Biochemist: The target is a DSBA-like thioredoxin domain-containing protein from Actinoalloteichus: MIEQTAADVPTDRGATSTLDVEIWFDFACPWCWIGARRWDAALARFAHADRVQTRWRSFELRPGYAGTPPRLLVEIMREDWAMDEATVTEILERIRSEGNTEGLQLRPESVRPVSTLDAHRLTQAAVEHGVGDAVRESLFTAYQRDLADLADRDLLTELAAAAGLDRAVAAQLWRTDAYSDVVHTEHARAAEVGATAVPAYRIGGGTHSGSLATEELLELLEEAWRARSSIPG

The starting binder is a nanobody: QVQLVESGGGLVQAGGSLRLSCAASGYTNFIYNMGWYRQAPGKERELVAGIFSSDGFTYYADSVKGRFTISRDNAKNTVYLQMNSLKPEDTAVYYCAARLYFDPNYAYWGQGTQVTVSS

Structure prediction before any mutation:
Amino acid sequence: MIEQTAADVPTDRGATSTLDVEIWFDFACPWCWIGARRWDAALARFAHADRVQTRWRSFELRPGYAGTPPRLLVEIMREDWAMDEATVTEILERIRSEGNTEGLQLRPESVRPVSTLDAHRLTQAAVEHGVGDAVRESLFTAYQRDLADLADRDLLTELAAAAGLDRAVAAQLWRTDAYSDVVHTEHARAAEVGATAVPAYRIGGGTHSGSLATEELLELLEEAWRARSSIPG
Amino acid sequence: QVQLVESGGGLVQAGGSLRLSCAASGYTNFIYNMGWYRQAPGKERELVAGIFSSDGFTYYADSVKGRFTISRDNAKNTVYLQMNSLKPEDTAVYYCAARLYFDPNYAYWGQGTQVTVSS
Repeated sequence: MIEQTAADVPTDRGATSTLDVEIWFDFACPWCWIGARRWDAALARFAHADRVQTRWRSFELRPGYAGTPPRLLVEIMREDWAMDEATVTEILERIRSEGNTEGLQLRPESVRPVSTLDAHRLTQAAVEHGVGDAVRESLFTAYQRDLADLADRDLLTELAAAAGLDRAVAAQLWRTDAYSDVVHTEHARAAEVGATAVPAYRIGGGTHSGSLATEELLELLEEAWRARSSIPG
Repeated sequence: QVQLVESGGGLVQAGGSLRLSCAASGYTNFIYNMGWYRQAPGKERELVAGIFSSDGFTYYADSVKGRFTISRDNAKNTVYLQMNSLKPEDTAVYYCAARLYFDPNYAYWGQGTQVTVSS
């Protein structure tokens, strides 16, 4: 079905233009899932939410990481980072506690890092098919709460199908390298716009890195909205 | 590639203070974690303090809690360690470390700066 042609230039004028927002995330990042909840809450309170276009951008905390043999995150923290058990417990309890404030059941003590490249490729395909938000949420839940292996293509296919993506789309994806370049380009763009951590939010031409409270996100939305209205030209 | 340069070490009397700096250069936009480690002669290297980029959360070894403070200046890509109430057992070479993610193959280390605490 053809929705638009190149000849259909948008004629929006004045206050009807959109506010474009980019958010960089990885499924391996629990603060990104917390941030998604806080973003939703900020949008729910923003008077012009219907003018906001949110584009979720892929980022990999572990580019090129195979995750074989699998290791618990706590083992990496203790052995490679030389953290004692009390320090690890404090960090993981903070993550769990912050997730609870947003209704998320995070299980950081049991997470095993794996490659998230295929999960991101699948989410890119899901956006093209209008189910990107549902697939992204399903994959966050699978990794962070259910401790699923997001490098397992059979599992990814079933999780995306449950979220509304035709299994044939996933099957075709696995026969190709589709969206790998998109994932890598979006990852690289984070640095180009000045992001220093995920989640990262690009709002109104400004880049804001790391975990932000709902109130901070709302303030950034309101500032960006005011600035687009008051800039001459 | 990330390059780390430590500064601020020196000789100080017990009870005194020092502030260490670690300037990062190269690919610095996604340093997931930065930290300070120390190594005294004949001992294994040990964690002193760290800070996460995602939420700014800080953590400390028990031996320095309440005395040392780690902080970060993202605009300068610099991490600081404020060391107060120094003790002779704090004498060591202090190393800055940076990680792009949790896999040890991506850890970067500075050359170290000597801290000597006299009694």

Where do they meet?

Structural biologist: All structures and binding effects here are computed, not measured. Numbering runs sequentially along each chain, without an antibody scheme. Binder residues Tyr37, Phe52 and Arg99 gather around target Trp81. In CDR1, Phe30 lies against target Phe59 and the Ala195 to Ala197 loop. CDR2 covers target Trp31, Ile91 and Arg94, while CDR3 reaches target Leu61 and Asp80.

Biochemist: Our template, the best design so far, begins as that nanobody. True or false: mutating its aspartate 55 to tyrosine and tyrosine 59 to aspartate would cost it some binding.

Structural biologist: True, predicted binding falls. Binder Asp55 originally forms a salt bridge with target Arg94, and Tyr59 rests on target Met83, Thr87 and Ile91. The variant docks differently, with Tyr55 near target His184 and Asp59 near target Ala191. Exchanging charge and ring probably spoils the match to both original patches.

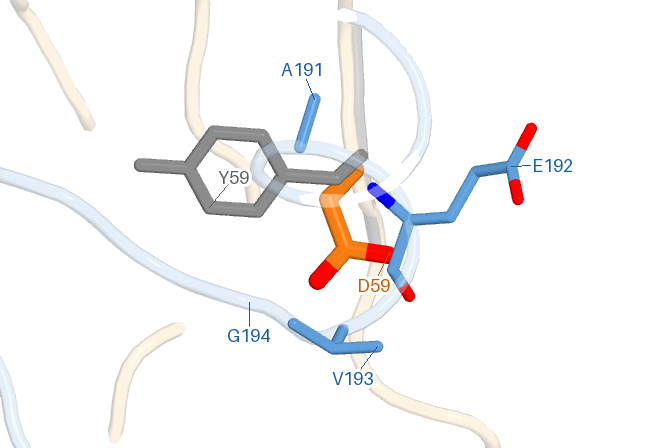
Tyrosine 59 to aspartate near target Ala191 and Glu192, with the old binder laid onto the new pose (old side chain gray, new orange, target blue). The close-ups each come from a single predicted structure, whose polar contacts are dashed; only those that persist from model to model count as bonds in the text.

Biochemist: Quick check on asparagine 29 to arginine plus tyrosine 101 to arginine: gain, loss, or wash?

Structural biologist: A large predicted loss. In the template, Asn29 hydrogen-bonds to the backbone of target Ala195, and Tyr101 lies along target Leu61, Arg62 and Pro63. Long cationic side chains may fit poorly there, but the variant has no reliable placement to inspect.

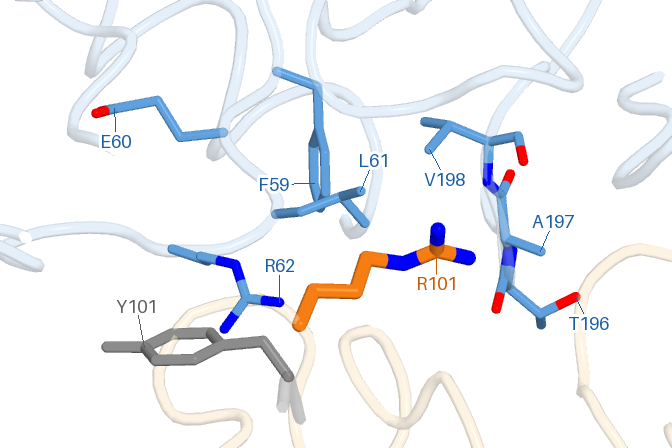
Tyrosine 101 to arginine near target Leu61 and Arg62, with the variant laid onto the earlier pose.

Biochemist: Does phenylalanine 52 to leucine with tyrosine 59 to leucine weaken or strengthen the association?

Structural biologist: It weakens it greatly in the prediction, leaving the pose uncertain. The binder's two rings normally share target Ile91, with Phe52 also meeting target Trp81. Leucine is still hydrophobic, so aromatic size or shape probably matters at one or both positions.

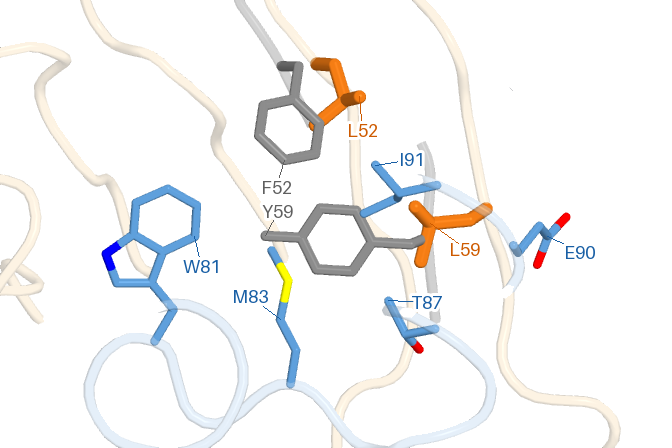
Phenylalanine 52 to leucine and tyrosine 59 to leucine, near target Trp81, Met83 and Ile91.

Biochemist: True or false: phenylalanine 52 to tyrosine with leucine 100 to tyrosine would cost binding.

Structural biologist: True, predicted binding drops sharply, and no dependable pose emerges. A hydroxyl at binder position 52 might be costly to bury against target Trp81 and Ile91. However, binder Leu100, which only grazes target Leu61, also grows and could be responsible.

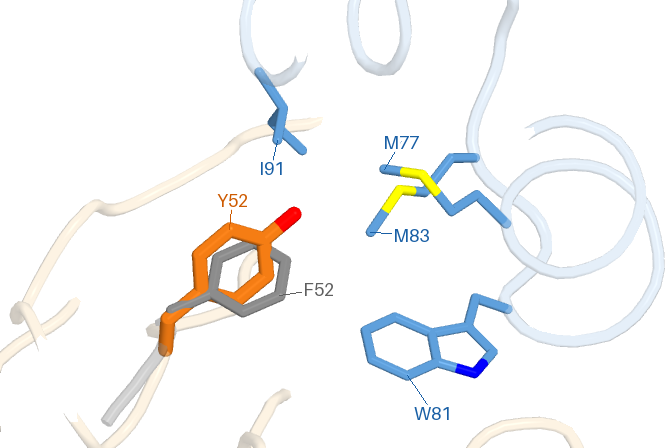
Phenylalanine 52 to tyrosine near target Trp81 and Ile91, with the variant laid onto the earlier pose.

Biochemist: Asparagine 33 to glutamate plus serine 53 to threonine: gain, loss, or wash?

Structural biologist: A large computed loss. Binder Asn33 sits against target Trp81, and Ser53 skims target Thr196, Ala197 and Gly210. Extra length or branching could crowd these spots, though without a trustworthy pose that remains a guess.

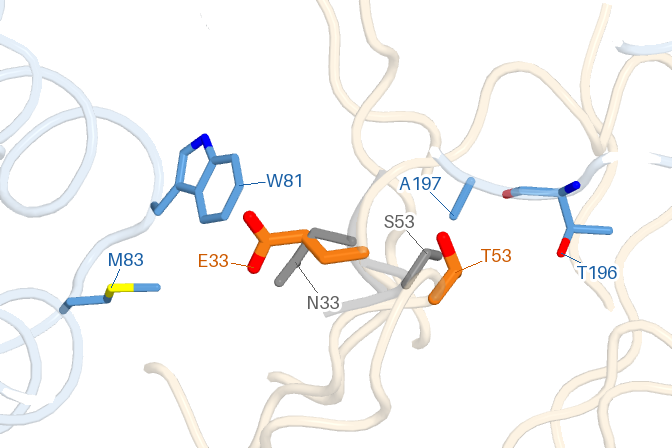
Asparagine 33 to glutamate and serine 53 to threonine near target Trp81 and Thr196, with the variant laid onto the earlier pose.

Biochemist: Does asparagine 29 to lysine with isoleucine 31 to histidine weaken or strengthen binding?

Structural biologist: It markedly weakens modelled binding, and the docking becomes unclear. Lysine may be unable to reproduce the binder's short amide link to target Ala195. Binder Ile31 only brushes target Thr196, but its replacement could still disturb CDR1.

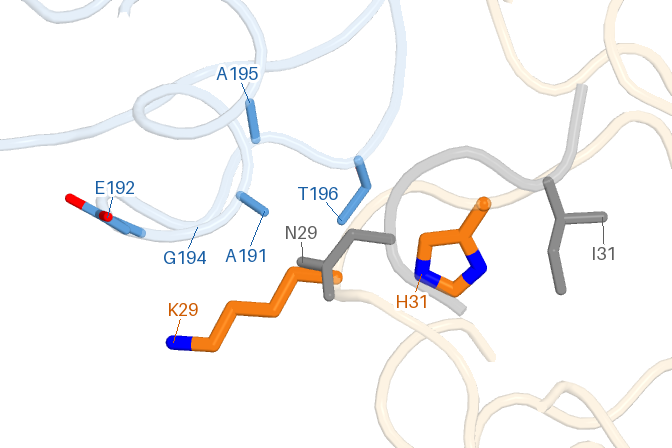
Asparagine 29 to lysine and isoleucine 31 to histidine, near target Ala191, Ala195 and Thr196.

Biochemist: True or false: tyrosine 59 to lysine with aspartate 103 to valine would cost binding.

Structural biologist: True, the expected loss is large, with no settled pose. Lysine removes the broad ring covering target Met83, Thr87 and Ile91, a plausible cause. Binder Asp103 contacts target Tyr65, however, so that mutation may contribute.

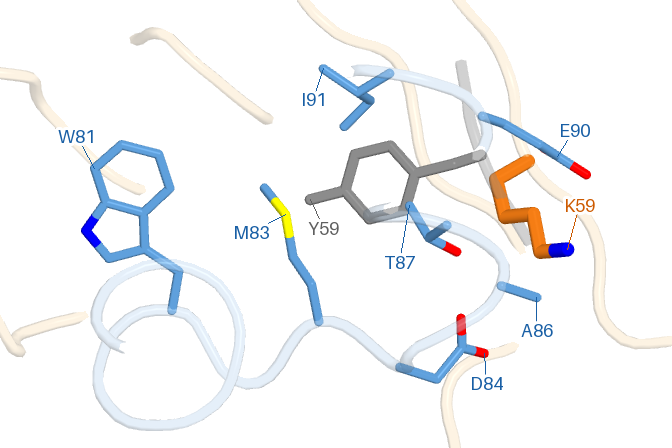
Tyrosine 59 to lysine near target Met83, Thr87 and Ile91.

Biochemist: Quick check on asparagine 29 to arginine plus serine 54 to alanine: gain, loss, or wash?

Structural biologist: A heavy predicted loss, again without a reliable pose. Binder Ser54 touches target Trp31 and bonds to target Ser211 through backbone atoms, which alanine also has. Suspicion falls on replacing binder Asn29, though no trial isolates it.

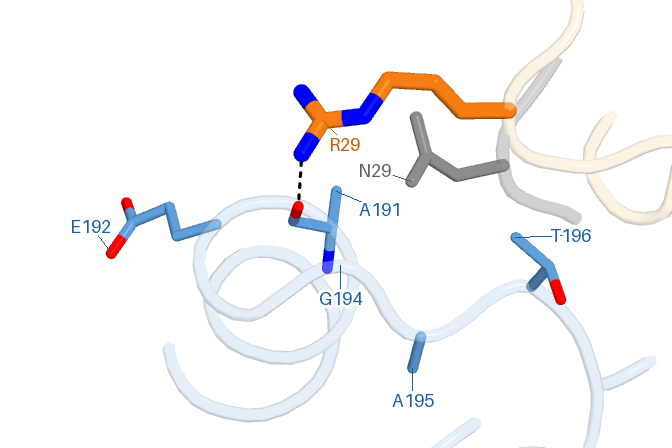
Asparagine 29 to arginine near target Ala191 and Ala195.

Biochemist: Does serine 53 to aspartate with tyrosine 101 to leucine weaken or strengthen the association?

Structural biologist: It is predicted to weaken it severely. Aspartate may bury a charge beside target Thr196 and Ala197, while leucine offers less surface to target Leu61 through Pro63. The variant's placement is too uncertain to check either idea.

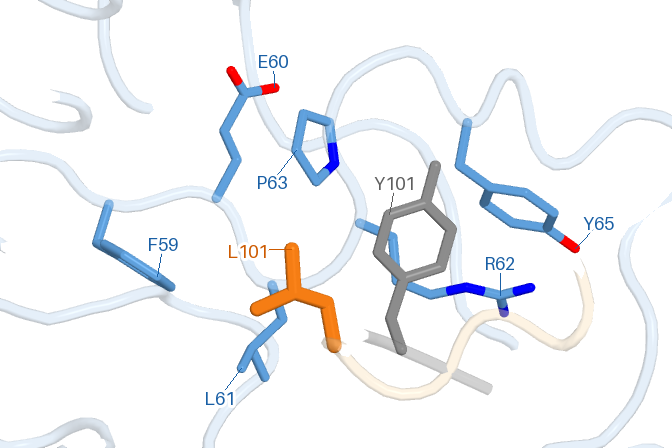
Tyrosine 101 to leucine near target Leu61, Arg62 and Pro63.

Biochemist: True or false: phenylalanine 57 to tyrosine with phenylalanine 102 to serine would cost binding.

Structural biologist: False; predicted binding improves, and this becomes the template. Binder Tyr57 stays against target Arg94 and adds a hydrogen bond to target Glu90, whose carboxylate suits a hydroxyl. Ser102 gives up the old ring's contacts with target Arg62, Leu73 and Trp81, instead pairing backbone to backbone with target Leu61.

The pose shifts too. Binder Asn29 and Tyr101 gain hydrogen bonds to target Leu61 and Arg62 respectively, while some packing elsewhere disappears. Either mutation, or both, could drive the gain.

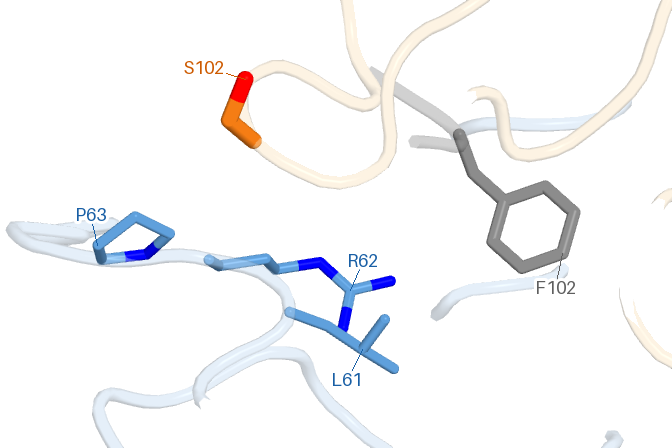
Phenylalanine 102 to serine near target Leu61, Arg62 and Pro63, with the old binder laid onto the new pose.

Biochemist: Proline 104 to leucine: gain, loss, or wash?

Structural biologist: A computed gain, carried into the template. In the shifted pose, proline touches target Arg62 and Ile76. Leucine nestles against target Ile76 and Trp81, and its backbone hydrogen-bonds to that tryptophan. Greater hydrophobic reach and a freer backbone probably outweigh losing the bond from binder Tyr101 to target Arg62.

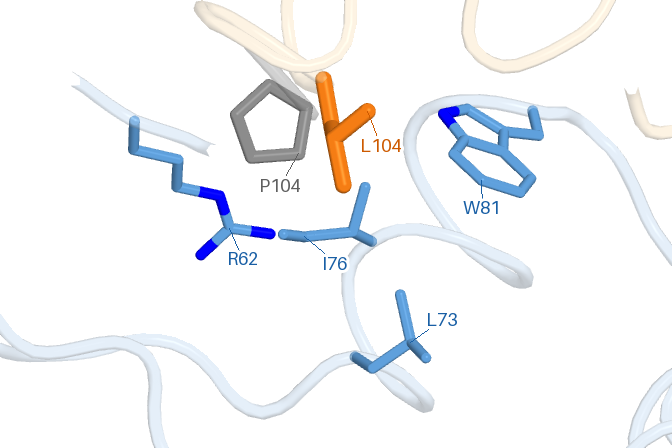
Proline 104 to leucine near target Ile76 and Trp81.

Biochemist: Does phenylalanine 30 to tryptophan with phenylalanine 52 to alanine weaken or strengthen binding?

Structural biologist: It weakens predicted binding. Binder Trp30 keeps the old contacts and adds target Val198, and binder Lys65 gains a salt bridge to target Glu90. But Ala52 no longer reaches target Trp81 or Ile91, and that gap may cost more than the additions repay.

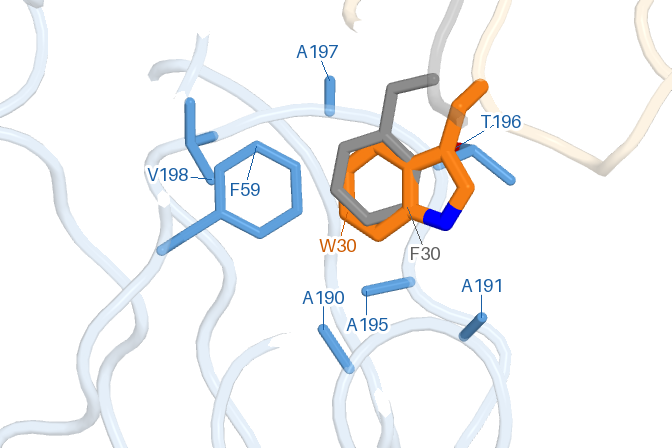
Phenylalanine 30 to tryptophan near target Phe59, Ala197 and Val198.

Biochemist: True or false: tyrosine 101 to valine would cost binding.

Structural biologist: True, modelled binding declines. Both side chains touch target Leu61, so the contacts don't explain it. The broader ring may cover that surface better or support CDR3.

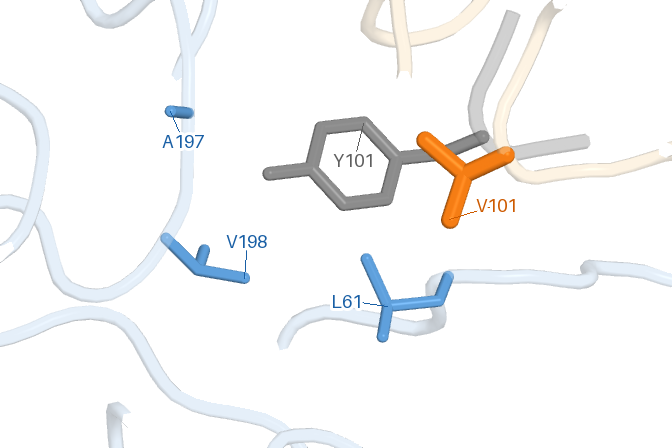
Tyrosine 101 to valine near target Leu61, Ala197 and Val198.

Biochemist: Quick check on isoleucine 31 to histidine plus leucine 104 to tryptophan: gain, loss, or wash?

Structural biologist: A large predicted loss. Binder Trp104 keeps target Ile76 and reaches target Arg62 and Tyr65, but loses both the packing and the backbone bond with target Trp81, perhaps through excess bulk. Binder His31 grazes target Thr196 just as isoleucine does, yet it appears in an earlier large loss and can't be cleared.

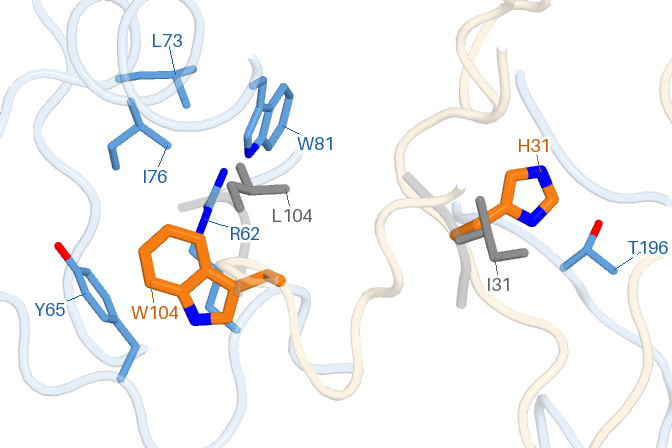
Leucine 104 to tryptophan and isoleucine 31 to histidine, near target Ile76, Trp81 and Thr196.

Biochemist: Does arginine 99 to tryptophan weaken or strengthen the association?

Structural biologist: It weakens the computed association. Tryptophan still meets target Trp81 but lacks arginine's hydrogen bond to the backbone of target Asp80. Binder Leu104 also loses its packing against target Trp81, although Tyr101 regains its bond to target Arg62. A flexible, polar side chain seems to fit here better than a rigid ring.

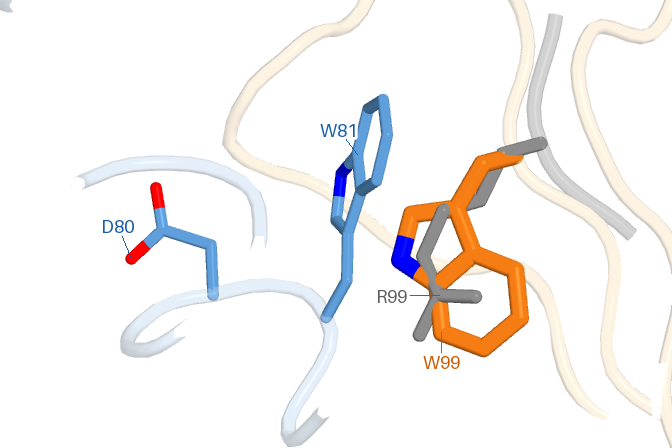
Arginine 99 to tryptophan near target Asp80 and Trp81.

Biochemist: True or false: serine 54 to alanine with asparagine 105 to serine would cost binding.

Structural biologist: False; it gains predicted binding, and both mutations join the template. Binder Ala54 preserves the contact with target Trp31 and the backbone bond to target Ser211. Ser105 keeps asparagine's hydrogen bond to target Arg71 and adds one to target Asp80, although binder Leu104 loses its packing against target Trp81. The compact hydroxyl bridging two charged residues may explain the gain, but alanine could also help by suiting the nonpolar ring beside it.

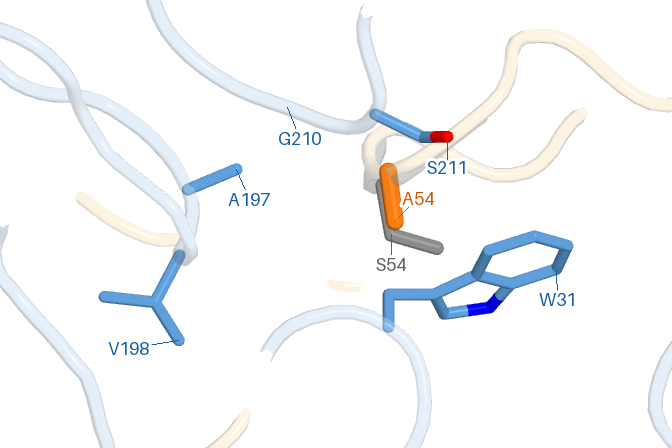
Serine 54 to alanine near target Trp31 and Ser211.

Biochemist: Asparagine 33 to aspartate: gain, loss, or wash?

Structural biologist: A predicted wash, so the template stays. Either residue makes only glancing contact with target Trp81. Binder Leu104 settles against that ring again, while Leu47 leaves target Met83 and Arg99 loses its bond to target Asp80. These changes may roughly cancel.

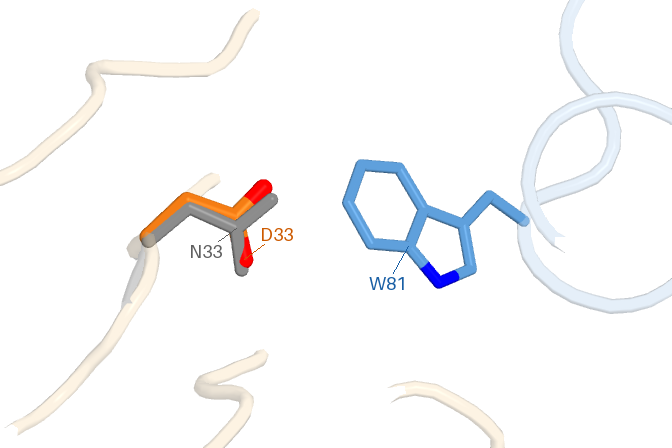
Asparagine 33 to aspartate near target Trp81.

Biochemist: Which design comes out best overall?

Structural biologist: The one carrying serine 54 to alanine, phenylalanine 57 to tyrosine, phenylalanine 102 to serine, proline 104 to leucine and asparagine 105 to serine. Its predicted binding is far better than the starting nanobody's, and its interface is modelled with confidence.

Its sequence is: QVQLVESGGGLVQAGGSLRLSCAASGYTNFIYNMGWYRQAPGKERELVAGIFSADGYTYYADSVKGRFTISRDNAKNTVYLQMNSLKPEDTAVYYCAARLYSDLSYAYWGQGTQVTVSS

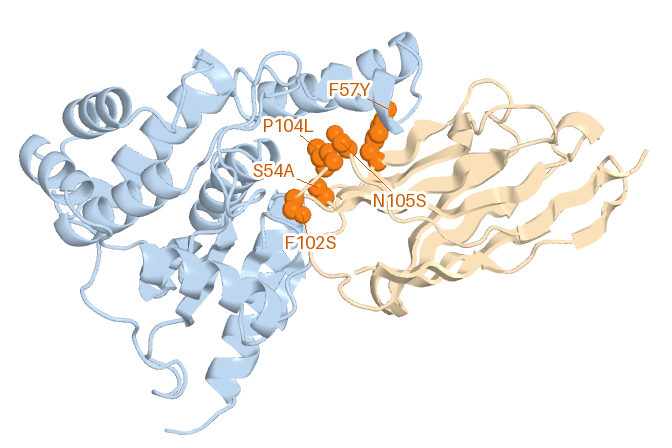
The final complex, with the target pale blue, the binder pale orange and side chains that differ from the start as orange spheres.

Biochemist: So what does this target want from a binder?

Structural biologist: The predictions favor hydrophobic cover around target Trp81, Met83 and Ile91, supplied by the binder's aromatic Tyr37, Phe52 and Tyr59. Binder Phe30 covers target Phe59 and the Ala195 loop. Single mutations give the clearest preferences, all in CDR3: leucine over proline at 104 beside target Ile76, arginine over tryptophan at 99 beside target Asp80, and tyrosine over valine at 101 against target Leu61.

Around that core, they favor matched polar partners: binder Asn29 for the backbone of target Ala195, Asp55 for target Arg94, Tyr57 for target Glu90, and Ser105 for target Arg71 and Asp80. Small side chains suit binder positions 54 and 102. These preferences come from paired mutations, so they are less certain.

With the same caution, the predictions argue against long cations at binder position 29, histidine at 31, larger side chains at 53, replacing Phe52 or Tyr59, and tryptophan at 104.